User: The target is 30S ribosomal protein S20 from Rubrivirga: MPQHKSAAKRVRQDAKRRLRNRYQKVRLRTLVKEIQSETDPADAQAKLNAAKAQIDRLAGRRVVHPNTAARVKSQLERHVQTLG

The starting nanobody, numbered sequentially along its chain, is: QVQLVETGGGLVQAGGSLRLSCAASGRTFTPNLMAWFRQAPGTEREFVALISYDGRTRYADSVKGRFVISRDNDKNMAYLQMNSLKSEDTAIYYCGAILIDDDDDGTTADYYDYWGQGTQVTVSS

The two are predicted to dock like this:
């Protein structure tokens, strides 16, 4: 059973990491929804800047895949540009 | 906002096939995850299948080998091909989407940002 202690530790650590990651993703989701509903270009740009920083942090910690991060940032930038 | 509209539901005999479609509006946004969930009366929404932007799929054990999920990112569509249908497959089928997530979290309905209104699938004996 000694080898299975390492597996059990990994399971507990993975569960804690998933919970923390979910919290961070929920927070980002809130920012994205605020950008989608924002009509003022300056306020939308400020929210966009905050969202890009959060996306970059999550990508750096592998909470979000880098390809997903790049795509979502580009999509949000295009959205905010339409508000001008 | 992303809006999801399901089509293709209906009445089908056991052993038959049906293809569901989900159109996601809001062309400046292509969700990372699109998925199908289903809900029978008196139950919670149950995961059926998911597909990532890059084409990775996951299926509930109850539908593996019978259902195939696919998507068209250019048209912002997801599809569910349902073969060898059983009476247990009777439910309202919901399309769900997550803008930013990996598929590790995609089997939990609570984390989906957008939902369609659902389409009824009824499998008769």
């Amino acid at each position: 059973m000694p080898q299975h202690k390492s597996a059990a530790k990994r399971v507990r650590q993975d569960a804690k990491r998933r919970l923390r990651n979910r919290y961070q993703k929920v927070r980002l989701r809130t920012l994205v929804k605020e950008i989608q509903s924002e009509t003022d270009p300056a306020d939308a740009q400020a929210k966009l800047n905050a969202a890009k920083a959060q996306i970059d942090r999550l990508a750096g910690r592998r909470v979000v895949h880098p390809n997903t991060a790049a795509r979502v940032k580009s999509q949000l930038e295009r959205h905010v540009q339409t508000l001008g | 906002q992303v809006q999801l509209v399901e089509t293709g539901g209906g009445l089908v005999q056991a052993g038959g096939s049906l293809r569901l479609s989900c159109a996601a509006s809001g062309r400046t946004f292509t969700p990372n995850l699109m998925a199908w969930f289903r809900q029978a009366p008196g139950t919670e929404r149950e995961f059926v299948a998911l597909i990532s932007y890059d084409g990775r799929t996951r299926y509930a054990d109850s539908v593996k080998g019978r259902f195939v999920i696919s998507r068209d990112n250019d048209k912002n569509m997801a599809y569910l091909q349902m073969n060898s249908l059983k009476s247990e497959d009777t439910a309202i089928y919901y399309c769900g989407a997550i803008l930013i997530d990996d598929d590790d979290d995609g089997t939990t309905a609570d984390y989906y940002d957008y939902w369609g209104q659902g389409t009824q699938v009824t499998v008769s004996s």

All structures and binding outcomes here are computed estimates, and none has been measured.

Does the variant with T28→D and D113→F bind less or more avidly than the starting design, our reference?

Reply: Less avidly, by prediction, and without a reliable pose. In the reference, CDR1's T28 only grazes the target, while CDR3's D113 forms a salt bridge with target R29 and lies against K33. Losing that charge pairing may be the cost.

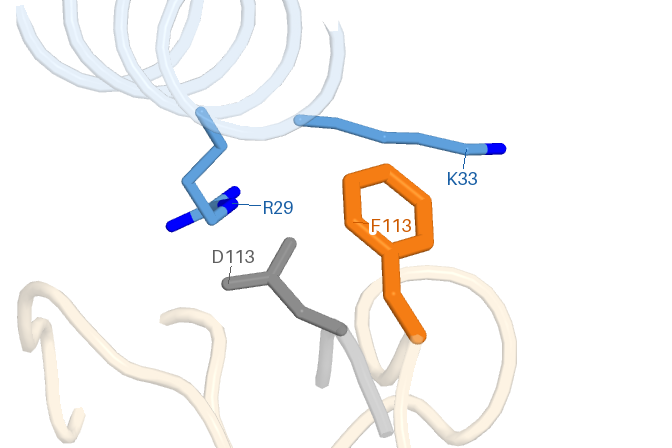
D113→F beside target R29 and K33, with the old side chain gray, the new one orange and target residues blue. Here and below, any dashes link polar atoms that lie close in one sampled model; only those that persist from model to model count as bonds in the text.

User: Say whether T28→D with I100→F raises binding.

Reply: It doesn't; predicted binding is flat, so neither is kept. D28 meets target R78 and H79. In CDR3, F100 keeps isoleucine's contacts with target L28, V64 and V72 and adds V32, I55 and T68, but binder D105 loses its salt bridge to R22.

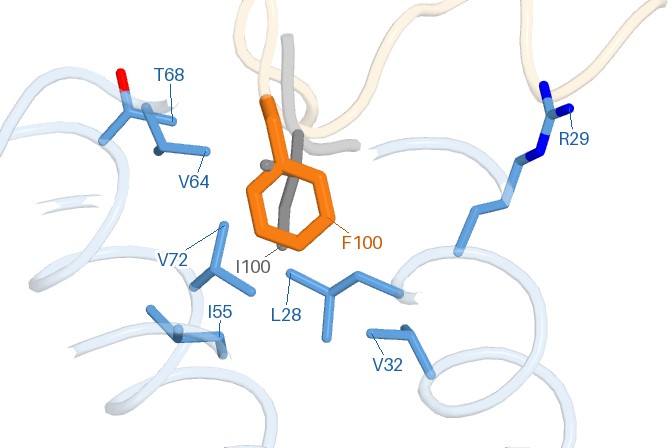
I100→F among target L28, V32, I55, V64 and V72.

User: Is the variant with I98→A and I100→F a poorer binder?

Reply: No, it is a better predicted binder and becomes the reference. CDR3 position 98 makes no lasting contact either way. F100 adds target R29 and V32 to isoleucine's partners, plausibly filling this hydrophobic patch better. Binder D101 trades target K25 for T68, and D54 pairs with R71. Neither change earns the credit alone.

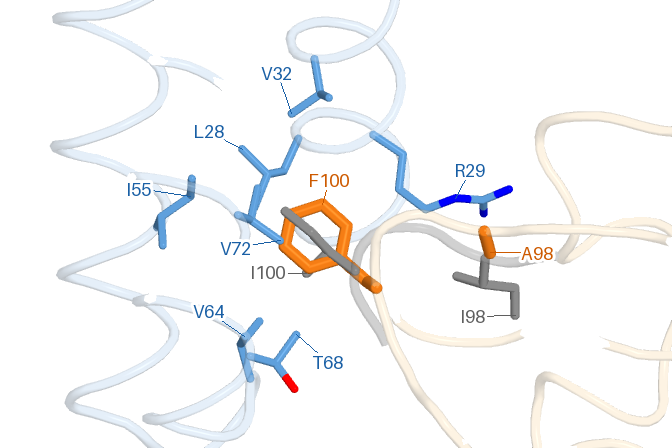
I100→F and I98→A, with target L28, R29, V32, V64 and V72.

User: Would D105→N with Y111→F be worth keeping?

Reply: No, predicted binding declines. Both lie in CDR3. F111 preserves the backbone hydrogen bond to target R29, but neutral N105 gives up the salt bridge that D105 now makes with target K25, the likelier cost.

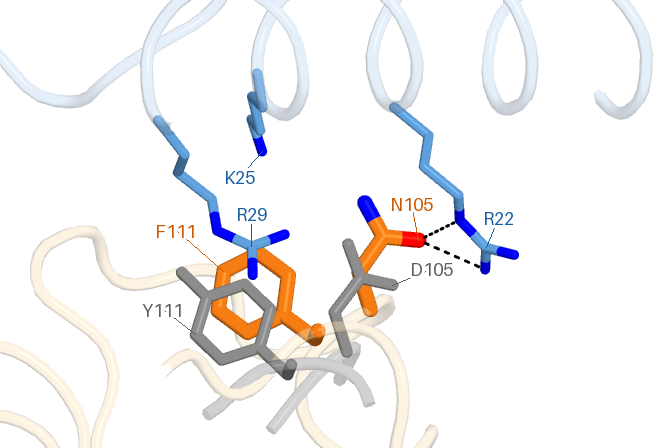
Y111→F and D105→N near target R22, K25 and R29.

User: Is R56→K with L99→N favourable?

Reply: Yes, favourable in the model, and both enter the reference. CDR2 position 56 merely loses a glancing contact with target H65. In CDR3, N99 retains leucine's contact with target V32, and its amide adds hydrogen bonds to Q36 and Q75. These may outweigh binder D113's lost salt bridge to K33.

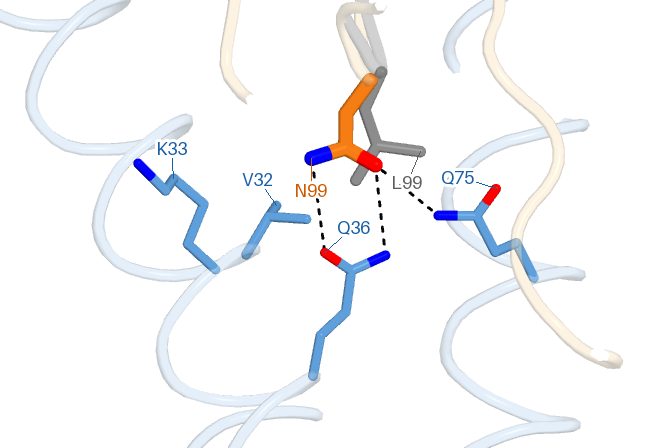
L99→N with target V32, Q36 and Q75.

User: Does Y53→R with D113→M bind less or more avidly?

Reply: Far less avidly, as computed, with no dependable pose. CDR2's Y53 rests against target R71, where another arginine could be repelled, and methionine cannot replace D113's salt bridge to R29. Either could be responsible.

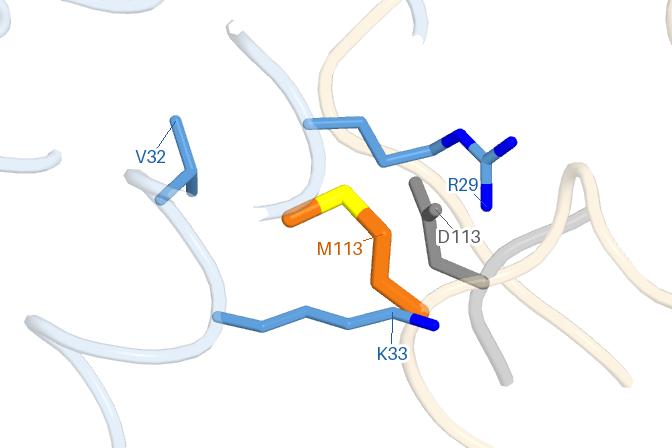
D113→M near target R29, V32 and K33.

User: Say whether D101→Y with D113→F raises binding.

Reply: It doesn't; it sharply lowers predicted binding and leaves the pose uncertain. Two CDR3 acids give way to bulky rings, probably sacrificing D101's hydrogen bond to target T68 and D113's pairing with R29.

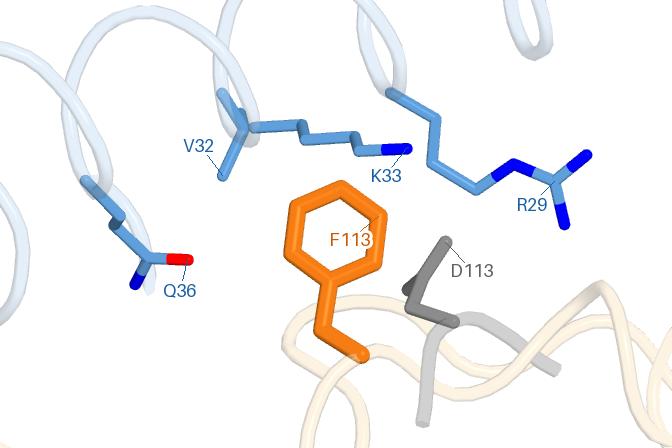
D113→F near target R29, K33 and Q36.

User: Is the variant with N99→L and Y114→H a poorer binder?

Reply: Yes, a much poorer one, by prediction. L99 still touches target V32 but cannot hydrogen-bond to Q36 or Q75. At CDR3's end, the shorter H114 only brushes Q36, which tyrosine bonded. Together, the changes strip both glutamines of polar partners.

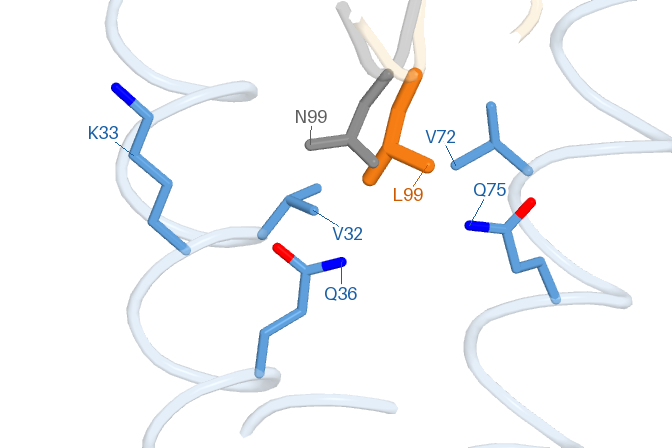
N99→L with target V32, Q36 and Q75.

User: Would N32→D with D113→Q be worth keeping?

Reply: No, computed binding declines steeply, and no trustworthy pose emerges. CDR1's N32 touches target T68 and hydrogen-bonds to R71. An acid there might seem to suit arginine, but any benefit fails to offset the pair's cost, perhaps from neutralising D113.

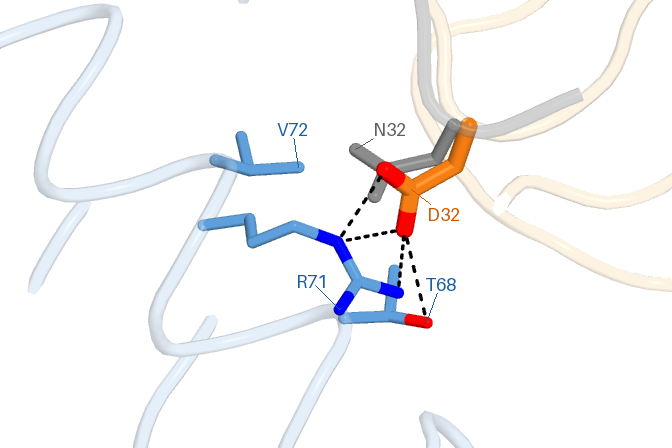
N32→D near target T68, R71 and V72.

User: Is T30→L with D101→Q favourable?

Reply: No, unfavourable in the model. CDR1's L30 leans on target R71, losing T30's backbone hydrogen bond to Q75. Q101 leaves target T68 for K25, and binder N99 loses V32 and Q36. New contacts elsewhere apparently cannot make up for the missing hydrogen bonds.

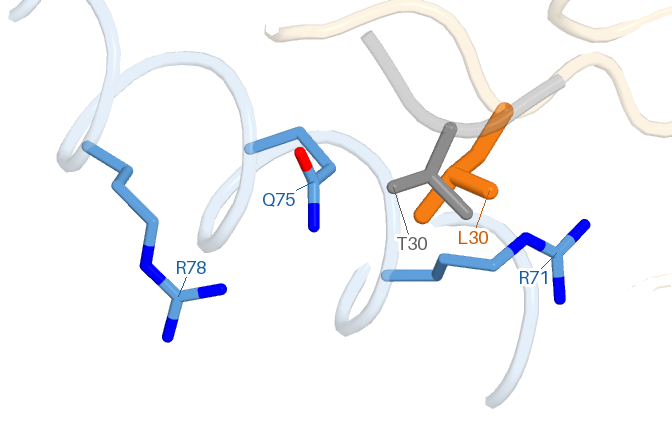
T30→L near target R71, Q75 and R78.

User: Does F100→Q bind less or more avidly?

Reply: Far less avidly, by prediction, with the pose in doubt. The ring nestles among target L28, R29, V32, V64 and V72. A polar amide presumably suits this mostly hydrophobic patch poorly.

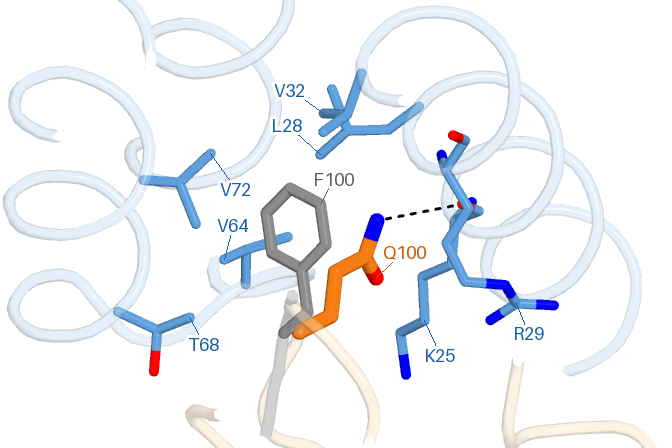
F100→Q among target L28, R29, V32, V64 and V72.

User: Say whether F29→W with Y53→V raises binding.

Reply: It doesn't; modelled binding is flat, so the reference stands. Either ring at CDR1 position 29 just skims target Q36 and Q75, and V53 still touches R71. The binder loses contacts with target H79 and T68, plus N99's bond to Q75.

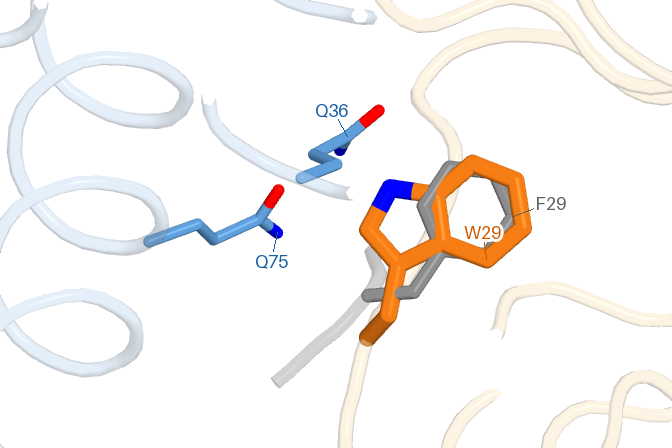
F29→W near target Q36 and Q75.

User: Is the variant with Y111→R and D113→G a poorer binder?

Reply: Yes, a poorer predicted binder. R111 loses the backbone bond to target R29 and brings a like charge close to it. G113 bonds to K33 through its backbone but forfeits the R29 salt bridge. Binder D102 picks up R29, seemingly too little compensation, while N99 loses both hydrogen bonds.

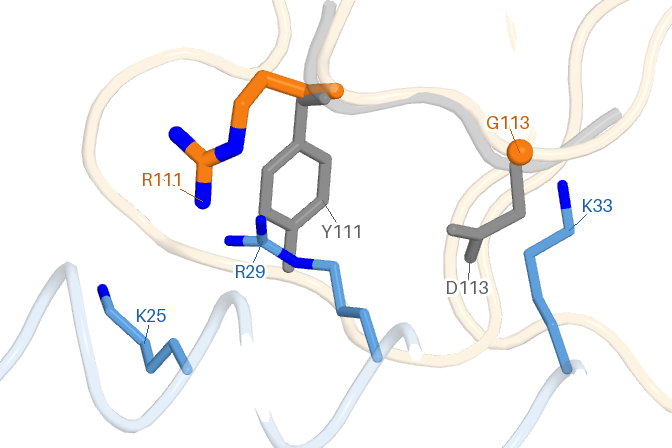
Y111→R and D113→G near target K25, R29 and K33.

User: Would D102→V be worth keeping?

Reply: No, predicted binding falls greatly. This CDR3 aspartate forms a salt bridge with target K25, which valine can only rest against. Binder N99's bond to Q75 also goes, but the charge pair likely matters more.

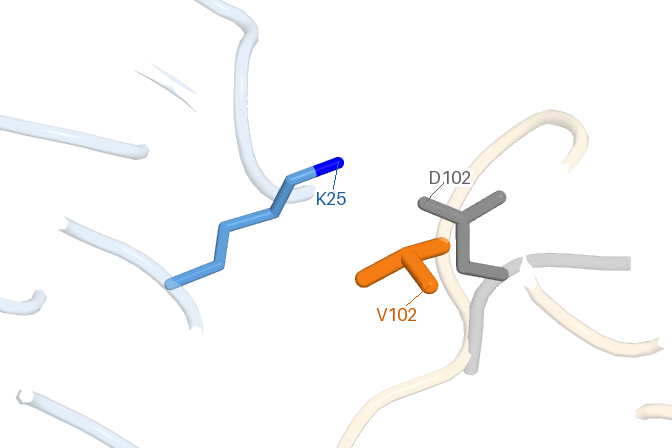
D102→V beside target K25.

User: Is N99→M favourable?

Reply: No, it is computed to be unfavourable. Methionine touches target V32 and Q75 but loses both of asparagine's hydrogen bonds, and binder Y114's bond to Q36 disappears too. This isolated change supports a polar residue at 99.

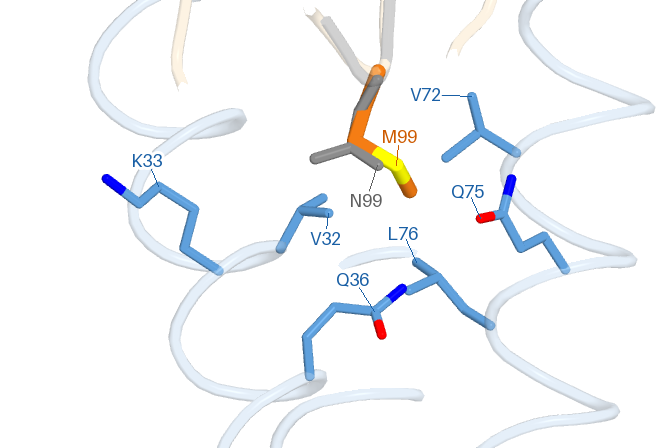
N99→M with target V32, Q36 and Q75.

User: Does F29→W alone bind less or more avidly?

Reply: More avidly, by prediction, and it becomes the reference. The contacts don't explain why: tryptophan still only skims target Q36 and Q75, and binder N99 loses its Q75 bond. Y53→V evidently masked this gain earlier.

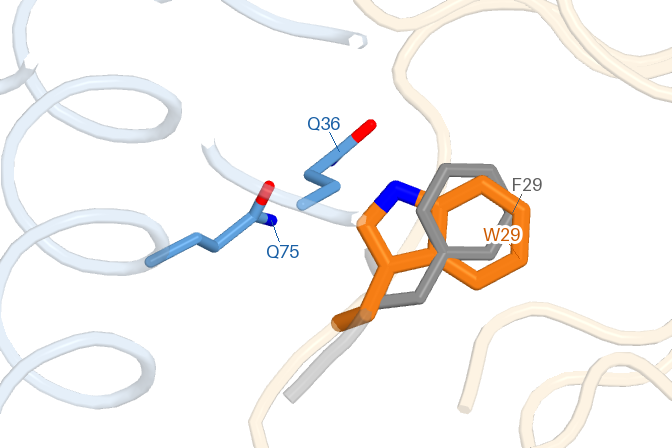
F29→W beside target Q36 and Q75.

User: Say whether D54→L with F100→Y raises binding.

Reply: It doesn't; it lowers modelled binding greatly, with no credible pose. CDR2 loses an acid on the fringe of target R71, and tyrosine may push a hydroxyl into F100's hydrophobic patch. Their effects cannot be separated.

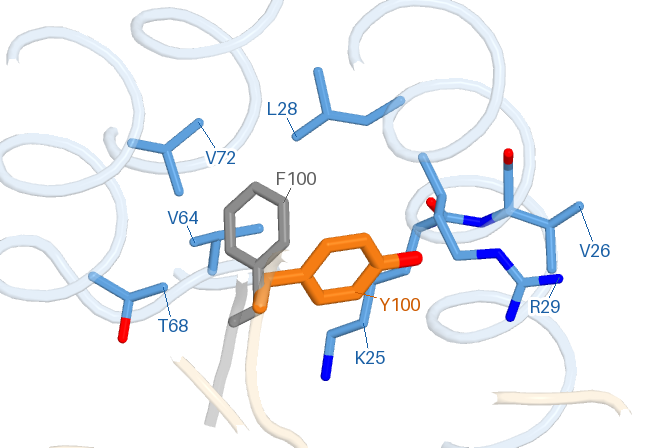
F100→Y near target L28, R29, V64 and V72.

User: Is the variant with Y53→L and Y111→Q a poorer binder?

Reply: Yes, a poorer one in the model. L53 still touches target R71, but Q111 loses its backbone bond and most contact with R29. Binder D105's salt bridge to K25 also goes. Flat rings may lie better against these arginines.

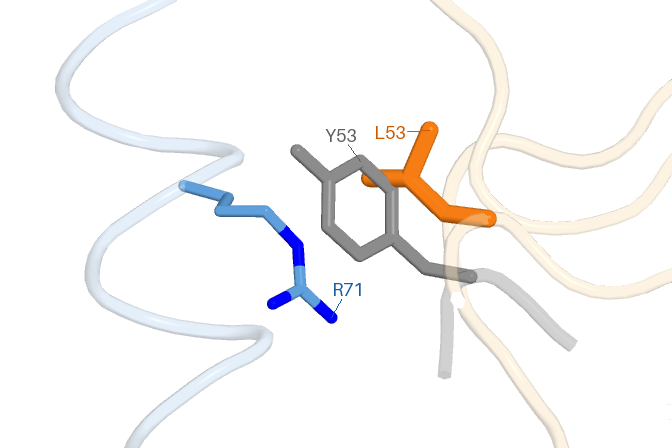
Y53→L beside target R71.

User: Which design is best overall, and what does this target want?

Reply: The best carries F29→W, R56→K, I98→A, L99→N and I100→F. It has a confidently modelled interface and is predicted to bind far better than the start: QVQLVETGGGLVQAGGSLRLSCAASGRTWTPNLMAWFRQAPGTEREFVALISYDGKTRYADSVKGRFVISRDNDKNMAYLQMNSLKSEDTAIYYCGAANFDDDDDGTTADYYDYWGQGTQVTVSS

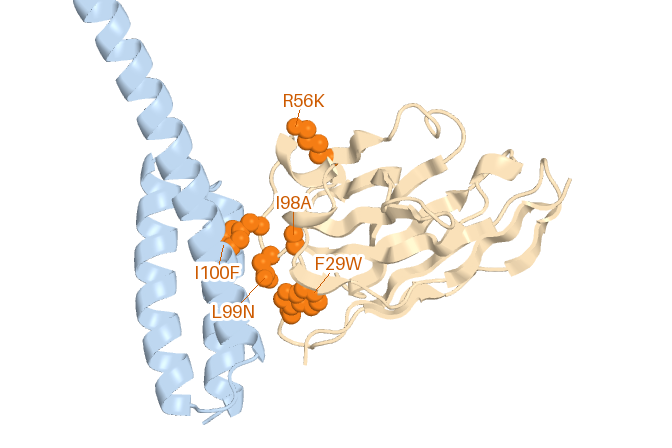
The final complex, with the target pale blue, the binder pale orange and changed side chains as orange spheres.

The predictions favour a binder whose CDR3 sets a hydrophobic ring, F100, against the helical face formed by target L28, V32, I55 and V72, with loop residue V64. Around it they favour acids facing basic residues: binder D102 and D105 at target K25, and D113 at R29.

Hydrogen bonds complete the site, from binder N99 and Y114 to target Q36, D101 to T68, N32 to R71 and T30's backbone to Q75. Tyrosines at binder 53 and 111 appear to suit target R71 and R29, and tryptophan is preferred at binder 29 for unclear reasons.

The predictions argue against polar groups at binder 100, hydrophobic residues at 99, positive charges beside the target's arginines, and removing CDR3's acids. Single changes support this at 99, 100 and 102. The rest relies on paired changes, although every variant lacking D113 is predicted to bind worse.